Biochemist: What surface does this nanobody cover on its target, a DUF3006 domain-containing protein from Clostridia?

Target: MPIIDRFEGDIAIWEGGSAPRTQLPMAAREGDVLALDEDGQYYIDLEATQARRQEMASRLHSLFQRTAKN

Starting nanobody: QVKLEESGGGLVQAGGSLRLSCAASGRISSIFFVGWFRQTPGKERELVAAIYWEDGTTHYADSVKGRFTISRDNAKSTVYLQMNSLKPEDTAVYYCAALSLVTGRLYWGPGTQVTVSS

Backbone model:
Amino acid sequence: MPIIDRFEGDIAIWEGGSAPRTQLPMAAREGDVLALDEDGQYYIDLEATQARRQEMASRLHSLFQRTAKN
Amino acid sequence: QVKLEESGGGLVQAGGSLRLSCAASGRISSIFFVGWFRQTPGKERELVAAIYWEDGTTHYADSVKGRFTISRDNAKSTVYLQMNSLKPEDTAVYYCAALSLVTGRLYWGPGTQVTVSS
């Protein structure tokens, strides 16, 4: 799952890949999940991005319910 | 990488107050939340307070509600834990930790000792 890790100059970088910022939506930010459309162009997968944010929020609530071990 | 460093720990009498600071640096734009955890010998780390990085929403463990306040100074990327009405059972090493939205991992500071004497 290509999650934008960082930008180095005009290059977006994620685990296992990179792309020029010009090939990404203008709104792309660190932590956004990228996907490819039928034409091979990157877009922000809003559903996957929101699902990841919800997973992290659920983890916070779990940490309050019990002592974290991992 | 997010990096964290705590300060402000020390010895305080029961009923007293103490303010902890957690300075964040590095890739702070990747932070989803910052939390304060505490640990006593032989026990696992307990999350006591958390603040969402983007909107500042706060959450607290029941054991500290009404006594502890987590806050953030946006200009300095510093998170605070104001601890009031301290009790001997609050004695612990306090750690700040940040959850990265990118890696899904918690990044920990080295910890600061808080000792509350009766």
């Amino acid at each position: 799952m290509p999650i934008i890790d960082r930008f180095e100059g005009d290059i977006a970088i994620w685990e296992g890949g990179s792309a020029p910022r010009t090939q990404l939506p203008m709104a792309a930010r660190e932590g956004d999940v990228l996907a490819l459309d039928e034409d091979g162009q990157y877009y922000i997968d809003l559903e996957a991005t929101q699902a990841r944010r919800q997973e992290m929020a659920s983890r916070l609530h779990s940490l309050f319910q019990r002592t974290a071990k991992n | 990488q997010v990096k964290l460093e705590e300060s402000g720990g020390g010895l305080v009498q029961a009923g007293g107050s103490l303010r902890l600071s957690c300075a964040a640096s590095g890739r702070i734009s990747s932070i989803f939340f910052v939390g304060w955890f505490r640990q006593t010998p032989g026990k696992e780390r307990e999350l006591v307070a958390a603040i969402y990085w983007e909107d500042g929403t706060t959450h607290y463990a029941d054991s500290v509600k009404g006594r502890f306040t987590i806050s953030r100074d946006n200009a300095k990327s510093t998170v605070y834990l104001q601890m009031n009405s301290l009790k001997p059972e609050d004695t612990a090493v306090y750690y700040c930790a940040a959850l990265s939205l990118v890696t899904g991992r918690l990044y920990w500071g080295p910890g600061t000792q808080v000792t509350v004497s009766s």

Structural biologist: It covers a helical stretch running from target Arg52 to Thr67, and a neighbouring patch around Asp5 and Glu30. Numbering is sequential along each chain, with no antibody scheme. All structures and binding effects here are model predictions, and experiments might disagree.

Biochemist: Does F33V in the binder raise, lower or preserve predicted binding?

Structural biologist: It lowers predicted binding. Phe33, in CDR1, rests against target Leu60. Valine still reaches that leucine, but probably buries less of the hydrophobic surface than the ring does.

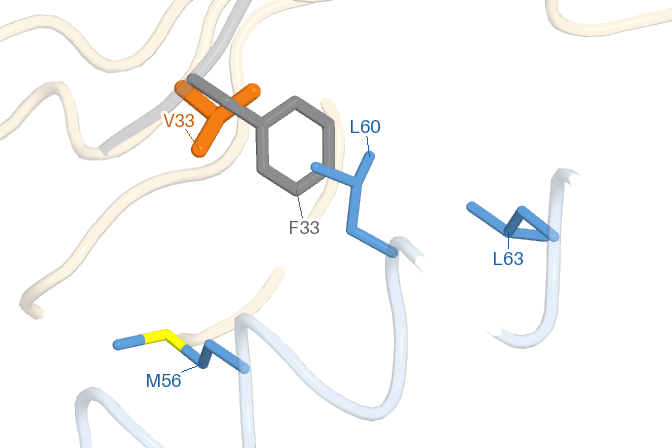
F33V beside target Met56, Leu60 and Leu63, with the old side chain gray, the new one orange and target residues blue. Only one of the repeated predictions is pictured each time, with dashes for its possible hydrogen bonds; the description keeps to bonds found in a majority of the models.

Biochemist: Is Y52R expected to bind less well than the starting design?

Structural biologist: No, better binding is predicted, and the mutation is carried forward. In CDR2, Tyr52 lies against target Leu60, whereas arginine only grazes Ala57 and Leu60. Binder Phe33 gains contact with target Leu63, and binder Glu46 with Thr67, while binder Ala50 loses Leu60. The benefit may come from this resettling along the helix.

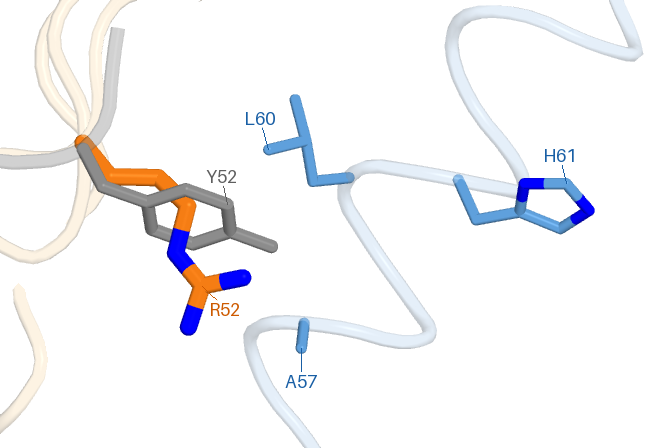
Y52R with target Ala57, Leu60 and His61.

Biochemist: Is L101F predicted to bind less or more avidly than the best design so far?

Structural biologist: Less avidly, by prediction. Leu101, in CDR3, nestles against target Gly31, Arg52 and Arg53. Phenylalanine keeps the backbone hydrogen bond to target Arg52 but packs only against Gly31, suggesting that a flat ring fits this spot poorly.

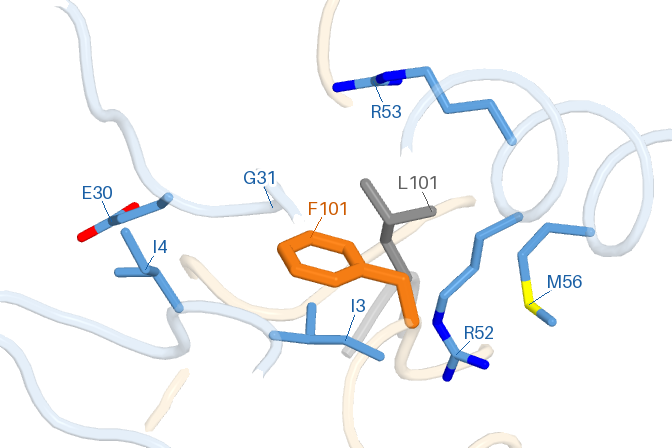
L101F amid target residues including Gly31, Arg52 and Arg53.

Biochemist: What would you anticipate from L101T?

Structural biologist: A decline in computed binding. The backbone hydrogen bond survives, but the shorter, more polar threonine makes none of leucine's packing contacts. Binder Arg27 also loses its salt bridge to target Asp5.

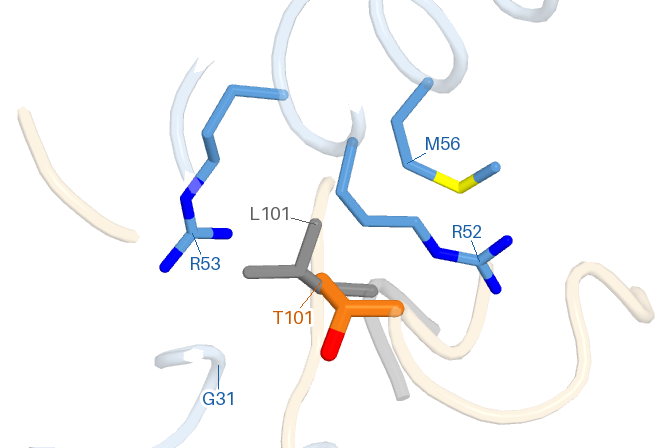
L101T with target Gly31, Arg52, Arg53 and Met56.

Biochemist: Would F32M be worth keeping?

Structural biologist: No, predicted binding falls sharply. Phe32, in CDR1, spans target Arg53, Met56 and Ala57. Methionine loses Arg53, although binder Leu99 gains contact with target Arg59. A flexible chain seems a poor substitute for the ring's broad face.

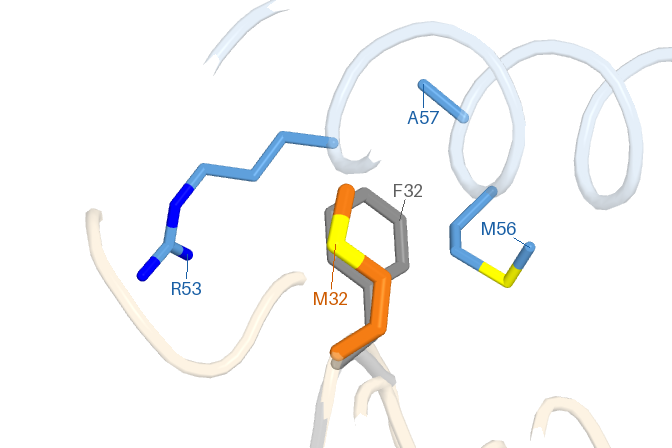
F32M with target Arg53, Met56 and Ala57.

Biochemist: Is F32W expected to keep, gain or lose binding?

Structural biologist: It is expected to lose binding. Tryptophan retains phenylalanine's partners, and binder Leu99 again reaches target Arg59, but binder Leu101 comes away from target Arg53. The larger ring may crowd their shared site.

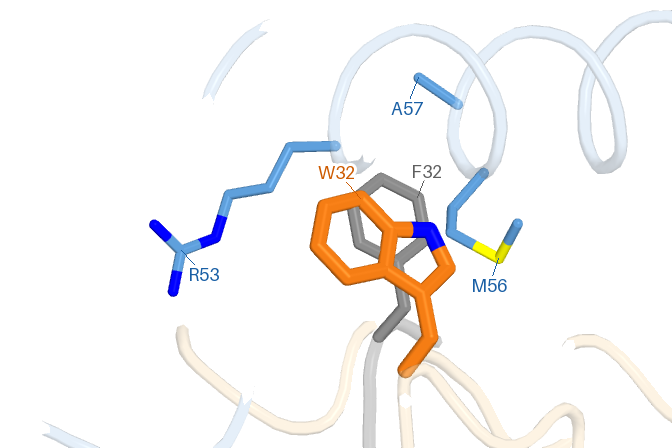
F32W with target Arg53, Met56 and Ala57.

Biochemist: Does F32P raise, lower or preserve modelled binding?

Structural biologist: It lowers predicted binding greatly, and this candidate cannot be placed reliably on the target. Proline removes the aromatic surface and constrains the backbone, either of which could be responsible.

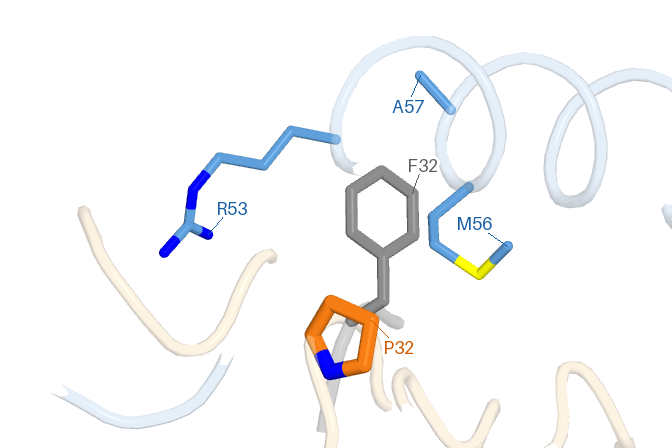
F32P with target Arg53, Met56 and Ala57.

Biochemist: Would L106E be expected to bind less well than the best design so far?

Structural biologist: Yes, much weaker binding is predicted. Leu106, in CDR3, has no consistent target contact, and the glutamate candidate has no dependable bound arrangement. The contacts therefore leave this loss unexplained.

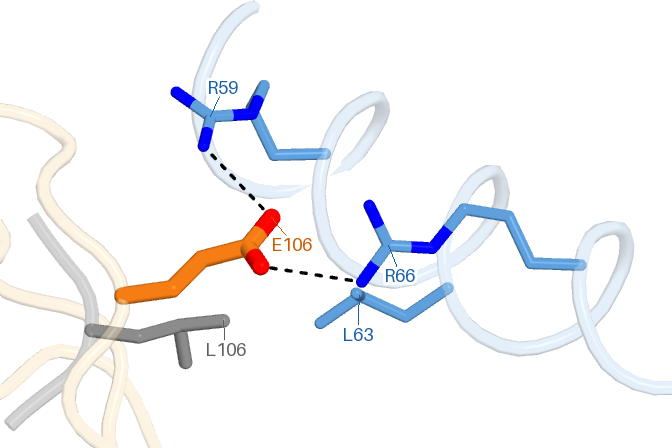
L106E with target Arg59, Leu63 and Arg66.

Biochemist: Is F32T predicted to bind less or more avidly?

Structural biologist: Far less avidly in the prediction, with no trustworthy placement on the target. Small, polar threonine presumably cannot cover target Arg53, Met56 and Ala57 as phenylalanine does.

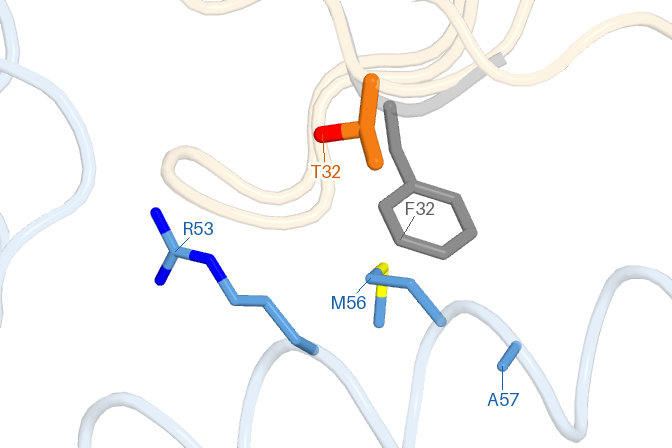
F32T laid onto the earlier design's pose, with target Arg53, Met56 and Ala57.

Biochemist: What outcome would you anticipate for F33I?

Structural biologist: A steep decline in modelled binding. Phe33 now touches target Leu60 and Leu63, while with isoleucine the complex is uncertain. Together with valine, this suggests that hydrophobicity alone is insufficient and that the ring's shape or reach matters.

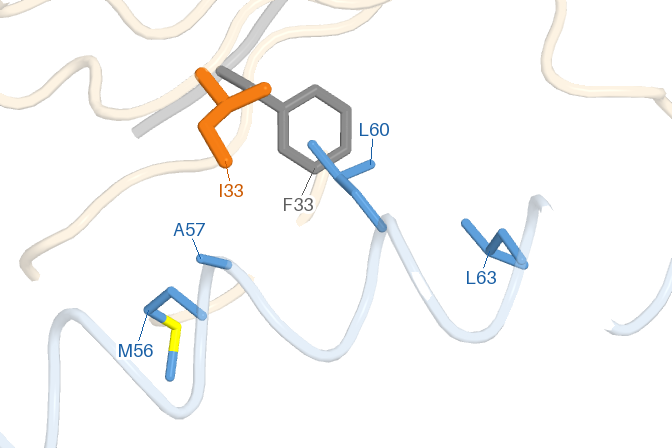
F33I with target Met56, Ala57, Leu60 and Leu63.

Biochemist: Would S100E be worth adopting?

Structural biologist: No, predicted binding declines. Ser100, in CDR3, just brushes target Met56, whereas glutamate brings negative charge near target Asp5. That repulsion may outweigh a new salt bridge from binder Glu54 to target Arg29 and new packing of binder Leu101 against Met56.

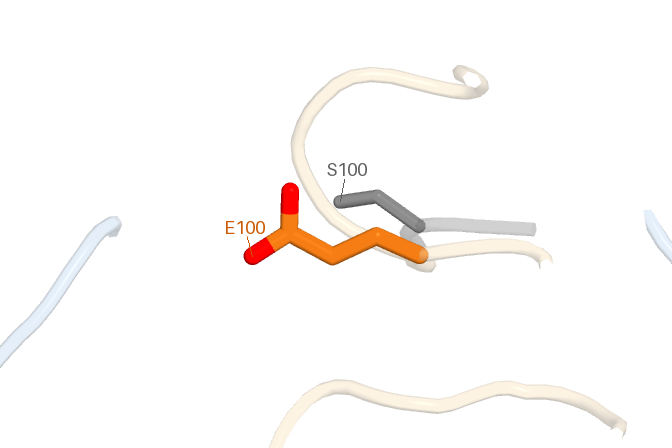
S100E, with no target residue close enough to be drawn.

Biochemist: Is A50I predicted to keep, gain or lose binding?

Structural biologist: It is expected to lose a great deal. Ala50, in CDR2, sits against target Phe64. Isoleucine may be too bulky there, though without a reliable model of its complex that remains an inference.

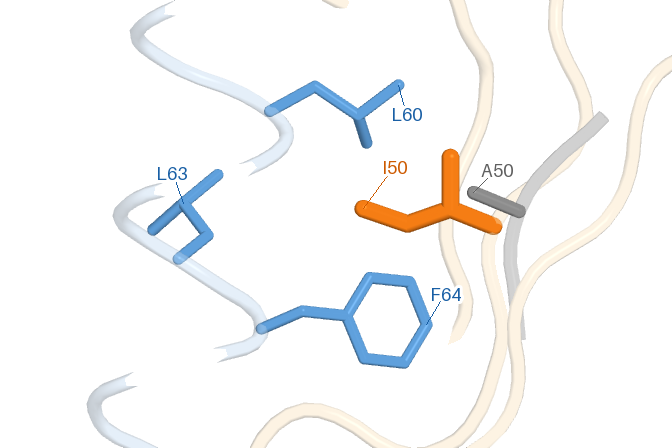
A50I with target Leu60, Leu63 and Phe64.

Biochemist: Does S30T raise, lower or preserve computed binding?

Structural biologist: It raises predicted binding, and joins Y52R in the best design so far. Binder Ser30, in CDR1, makes no lasting contact, but threonine leans against target Glu30. Its extra methyl group plausibly adds packing surface while the hydroxyl is retained.

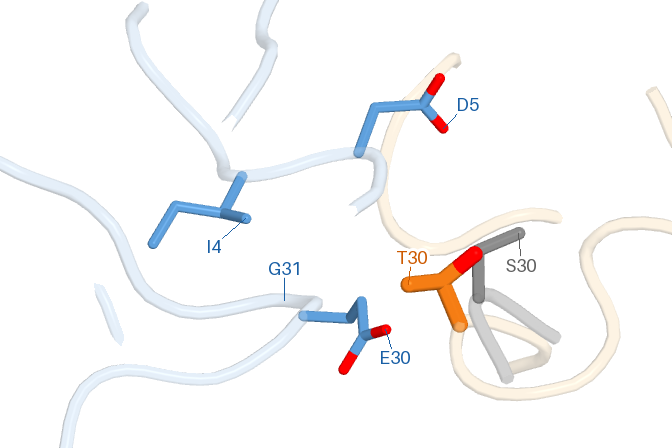
S30T with target Ile4, Asp5, Glu30 and Gly31.

Biochemist: Is V102R expected to bind less well than that design?

Structural biologist: Yes, far weaker binding is predicted. Val102, in CDR3, contacts target Ile3 and Asp5, and its backbone hydrogen-bonds to target Arg52. Arginine keeps the latter two and adds a salt bridge to Asp5, while binder His59 gains target Leu60. But the Ile3 contact goes, and the salt bridge may not repay the loss of a compact hydrophobic fit.

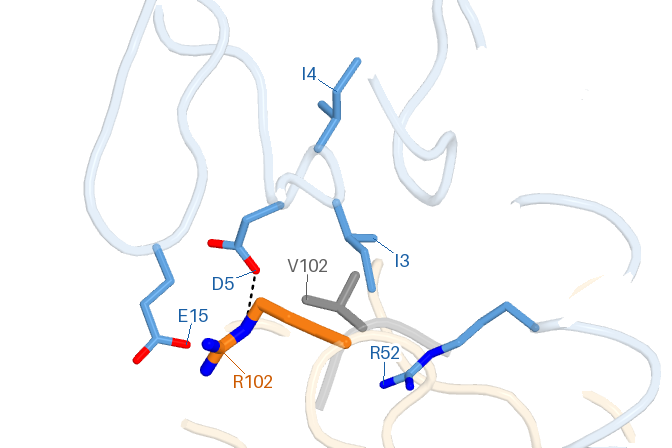
V102R with target Ile3, Ile4, Asp5, Glu15 and Arg52.

Biochemist: With S30T in place, is F32W predicted to bind less or more avidly than the best design so far?

Structural biologist: Much less avidly, as modelled. Tryptophan still covers target Arg53, Met56 and Ala57, and binder His59 and Leu99 gain target Leu60 and Arg59 respectively. This time binder Leu101 loses its packing against target Arg52, again hinting that the bigger ring disturbs CDR3.

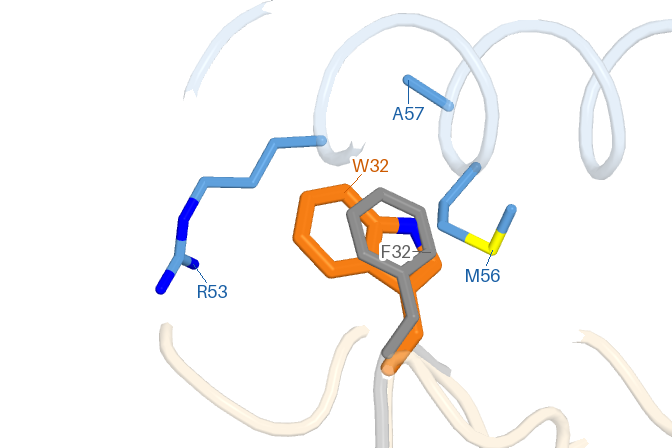
F32W in the design carrying S30T, with target Arg53, Met56 and Ala57.

Biochemist: What would you anticipate from S29G?

Structural biologist: An improvement in predicted binding, so it is carried forward too. This CDR1 position merely trades a glancing contact with target Glu30 for one with Asp5. Its neighbour Thr30, however, gains hydrogen bonds to the backbone of target Ile4 and to Asp5, including a backbone-to-backbone bond. Glycine's conformational freedom probably lets the loop settle against that segment.

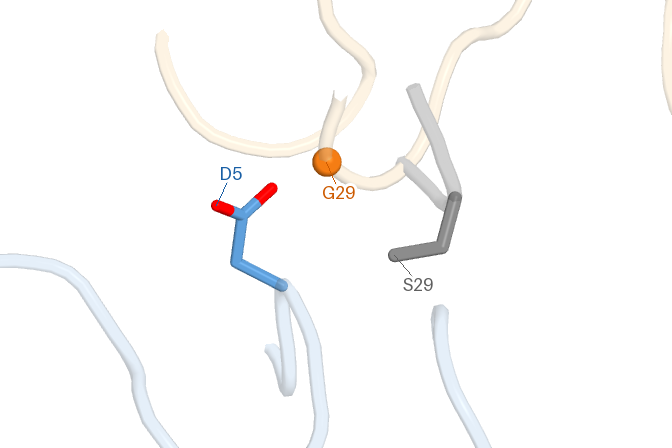
S29G with target Asp5, the old binder laid onto the new pose.

Biochemist: Would L99Y be worth keeping?

Structural biologist: No, computed binding drops heavily. Leu99, in CDR3, lies against target Met56 and Arg59. Tyrosine keeps both and hydrogen-bonds to Arg59, while binder Arg27 gains packing against target Asp5 and Arg6 and a salt bridge to Asp5. Yet binder Thr30 loses its new hydrogen bonds, so accommodating tyrosine may pull CDR1 out of position.

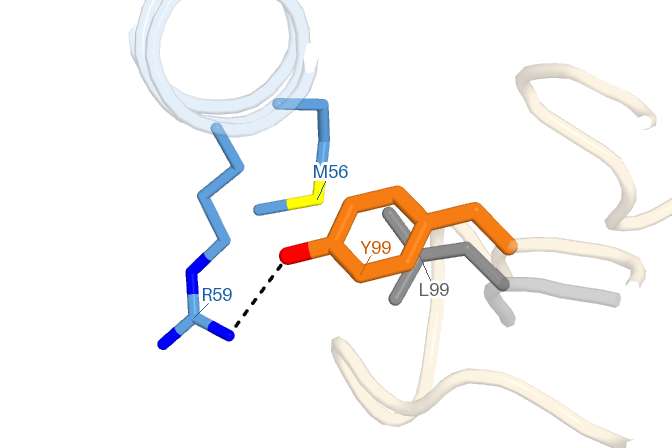
L99Y with target Met56 and Arg59.

Biochemist: Is V102D expected to keep, gain or lose binding?

Structural biologist: A large loss is expected. Aspartate keeps the backbone bond to target Arg52, but gives up valine's packing against Ile3 and Asp5 and sits near the like-charged Glu15. Binder Thr30 loses its hydrogen bonds to Ile4 and Asp5. New contacts from binder Arg27 to target Asp5 and Glu15, and from binder Gly29 to Asp5, apparently cannot compensate.

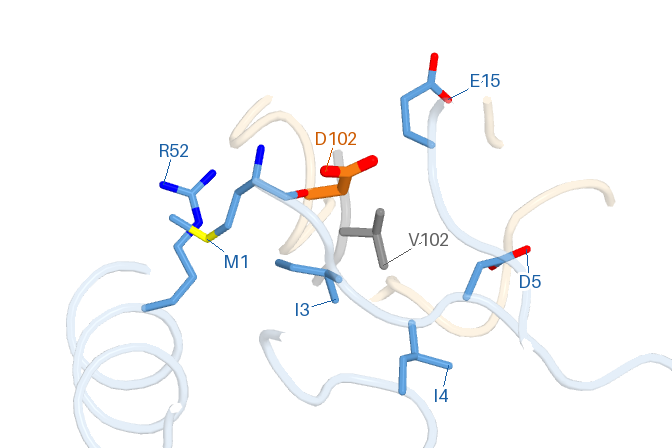
V102D amid target residues including Ile3, Asp5, Glu15 and Arg52.

Biochemist: Which candidate comes out best overall?

Structural biologist: The one combining S29G, S30T and Y52R. It is predicted to bind far better than the starting nanobody, and its interface is modelled with confidence.

Final nanobody: QVKLEESGGGLVQAGGSLRLSCAASGRIGTIFFVGWFRQTPGKERELVAAIRWEDGTTHYADSVKGRFTISRDNAKSTVYLQMNSLKPEDTAVYYCAALSLVTGRLYWGPGTQVTVSS

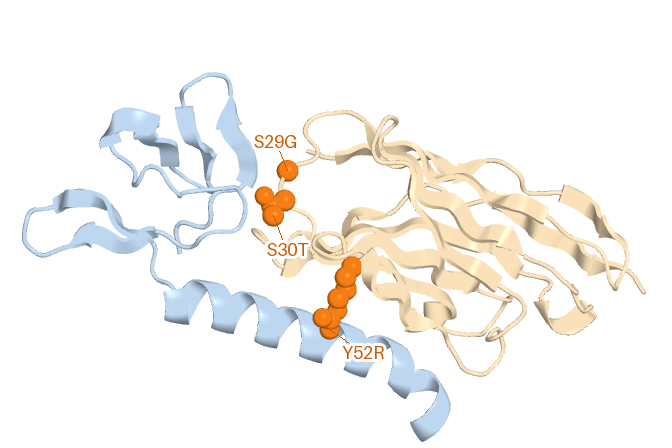
The whole final complex, target pale blue and binder pale orange, with the side chains that differ from the start as orange spheres.

Biochemist: So what does this target want from a binder?

Structural biologist: The predictions favor closely fitted hydrophobic side chains along the helix. Binder Phe32 covers target Arg53, Met56 and Ala57, binder Phe33 covers Leu60 and Leu63, and the binder's small Ala50 joins Leu47, His59 and Ala61 around target Phe64. In CDR3, they favor leucines at 99 and 101 against the target's methionine and arginines, and a compact, uncharged Val102 against Ile3, supported by backbone hydrogen bonds to target Arg52 and Arg59.

They also favor binder Gly29 and Thr30 for hydrogen bonding to target Ile4 and Asp5, and arginine over tyrosine at binder position 52. They disfavor replacing either CDR1 phenylalanine, adding bulk at 50, 99 or 101, shortening 101, placing acids at 100, 102 or 106, and putting arginine at 102. An added salt bridge or hydrogen bond brings no predicted benefit in the candidates where it comes at the expense of that fit.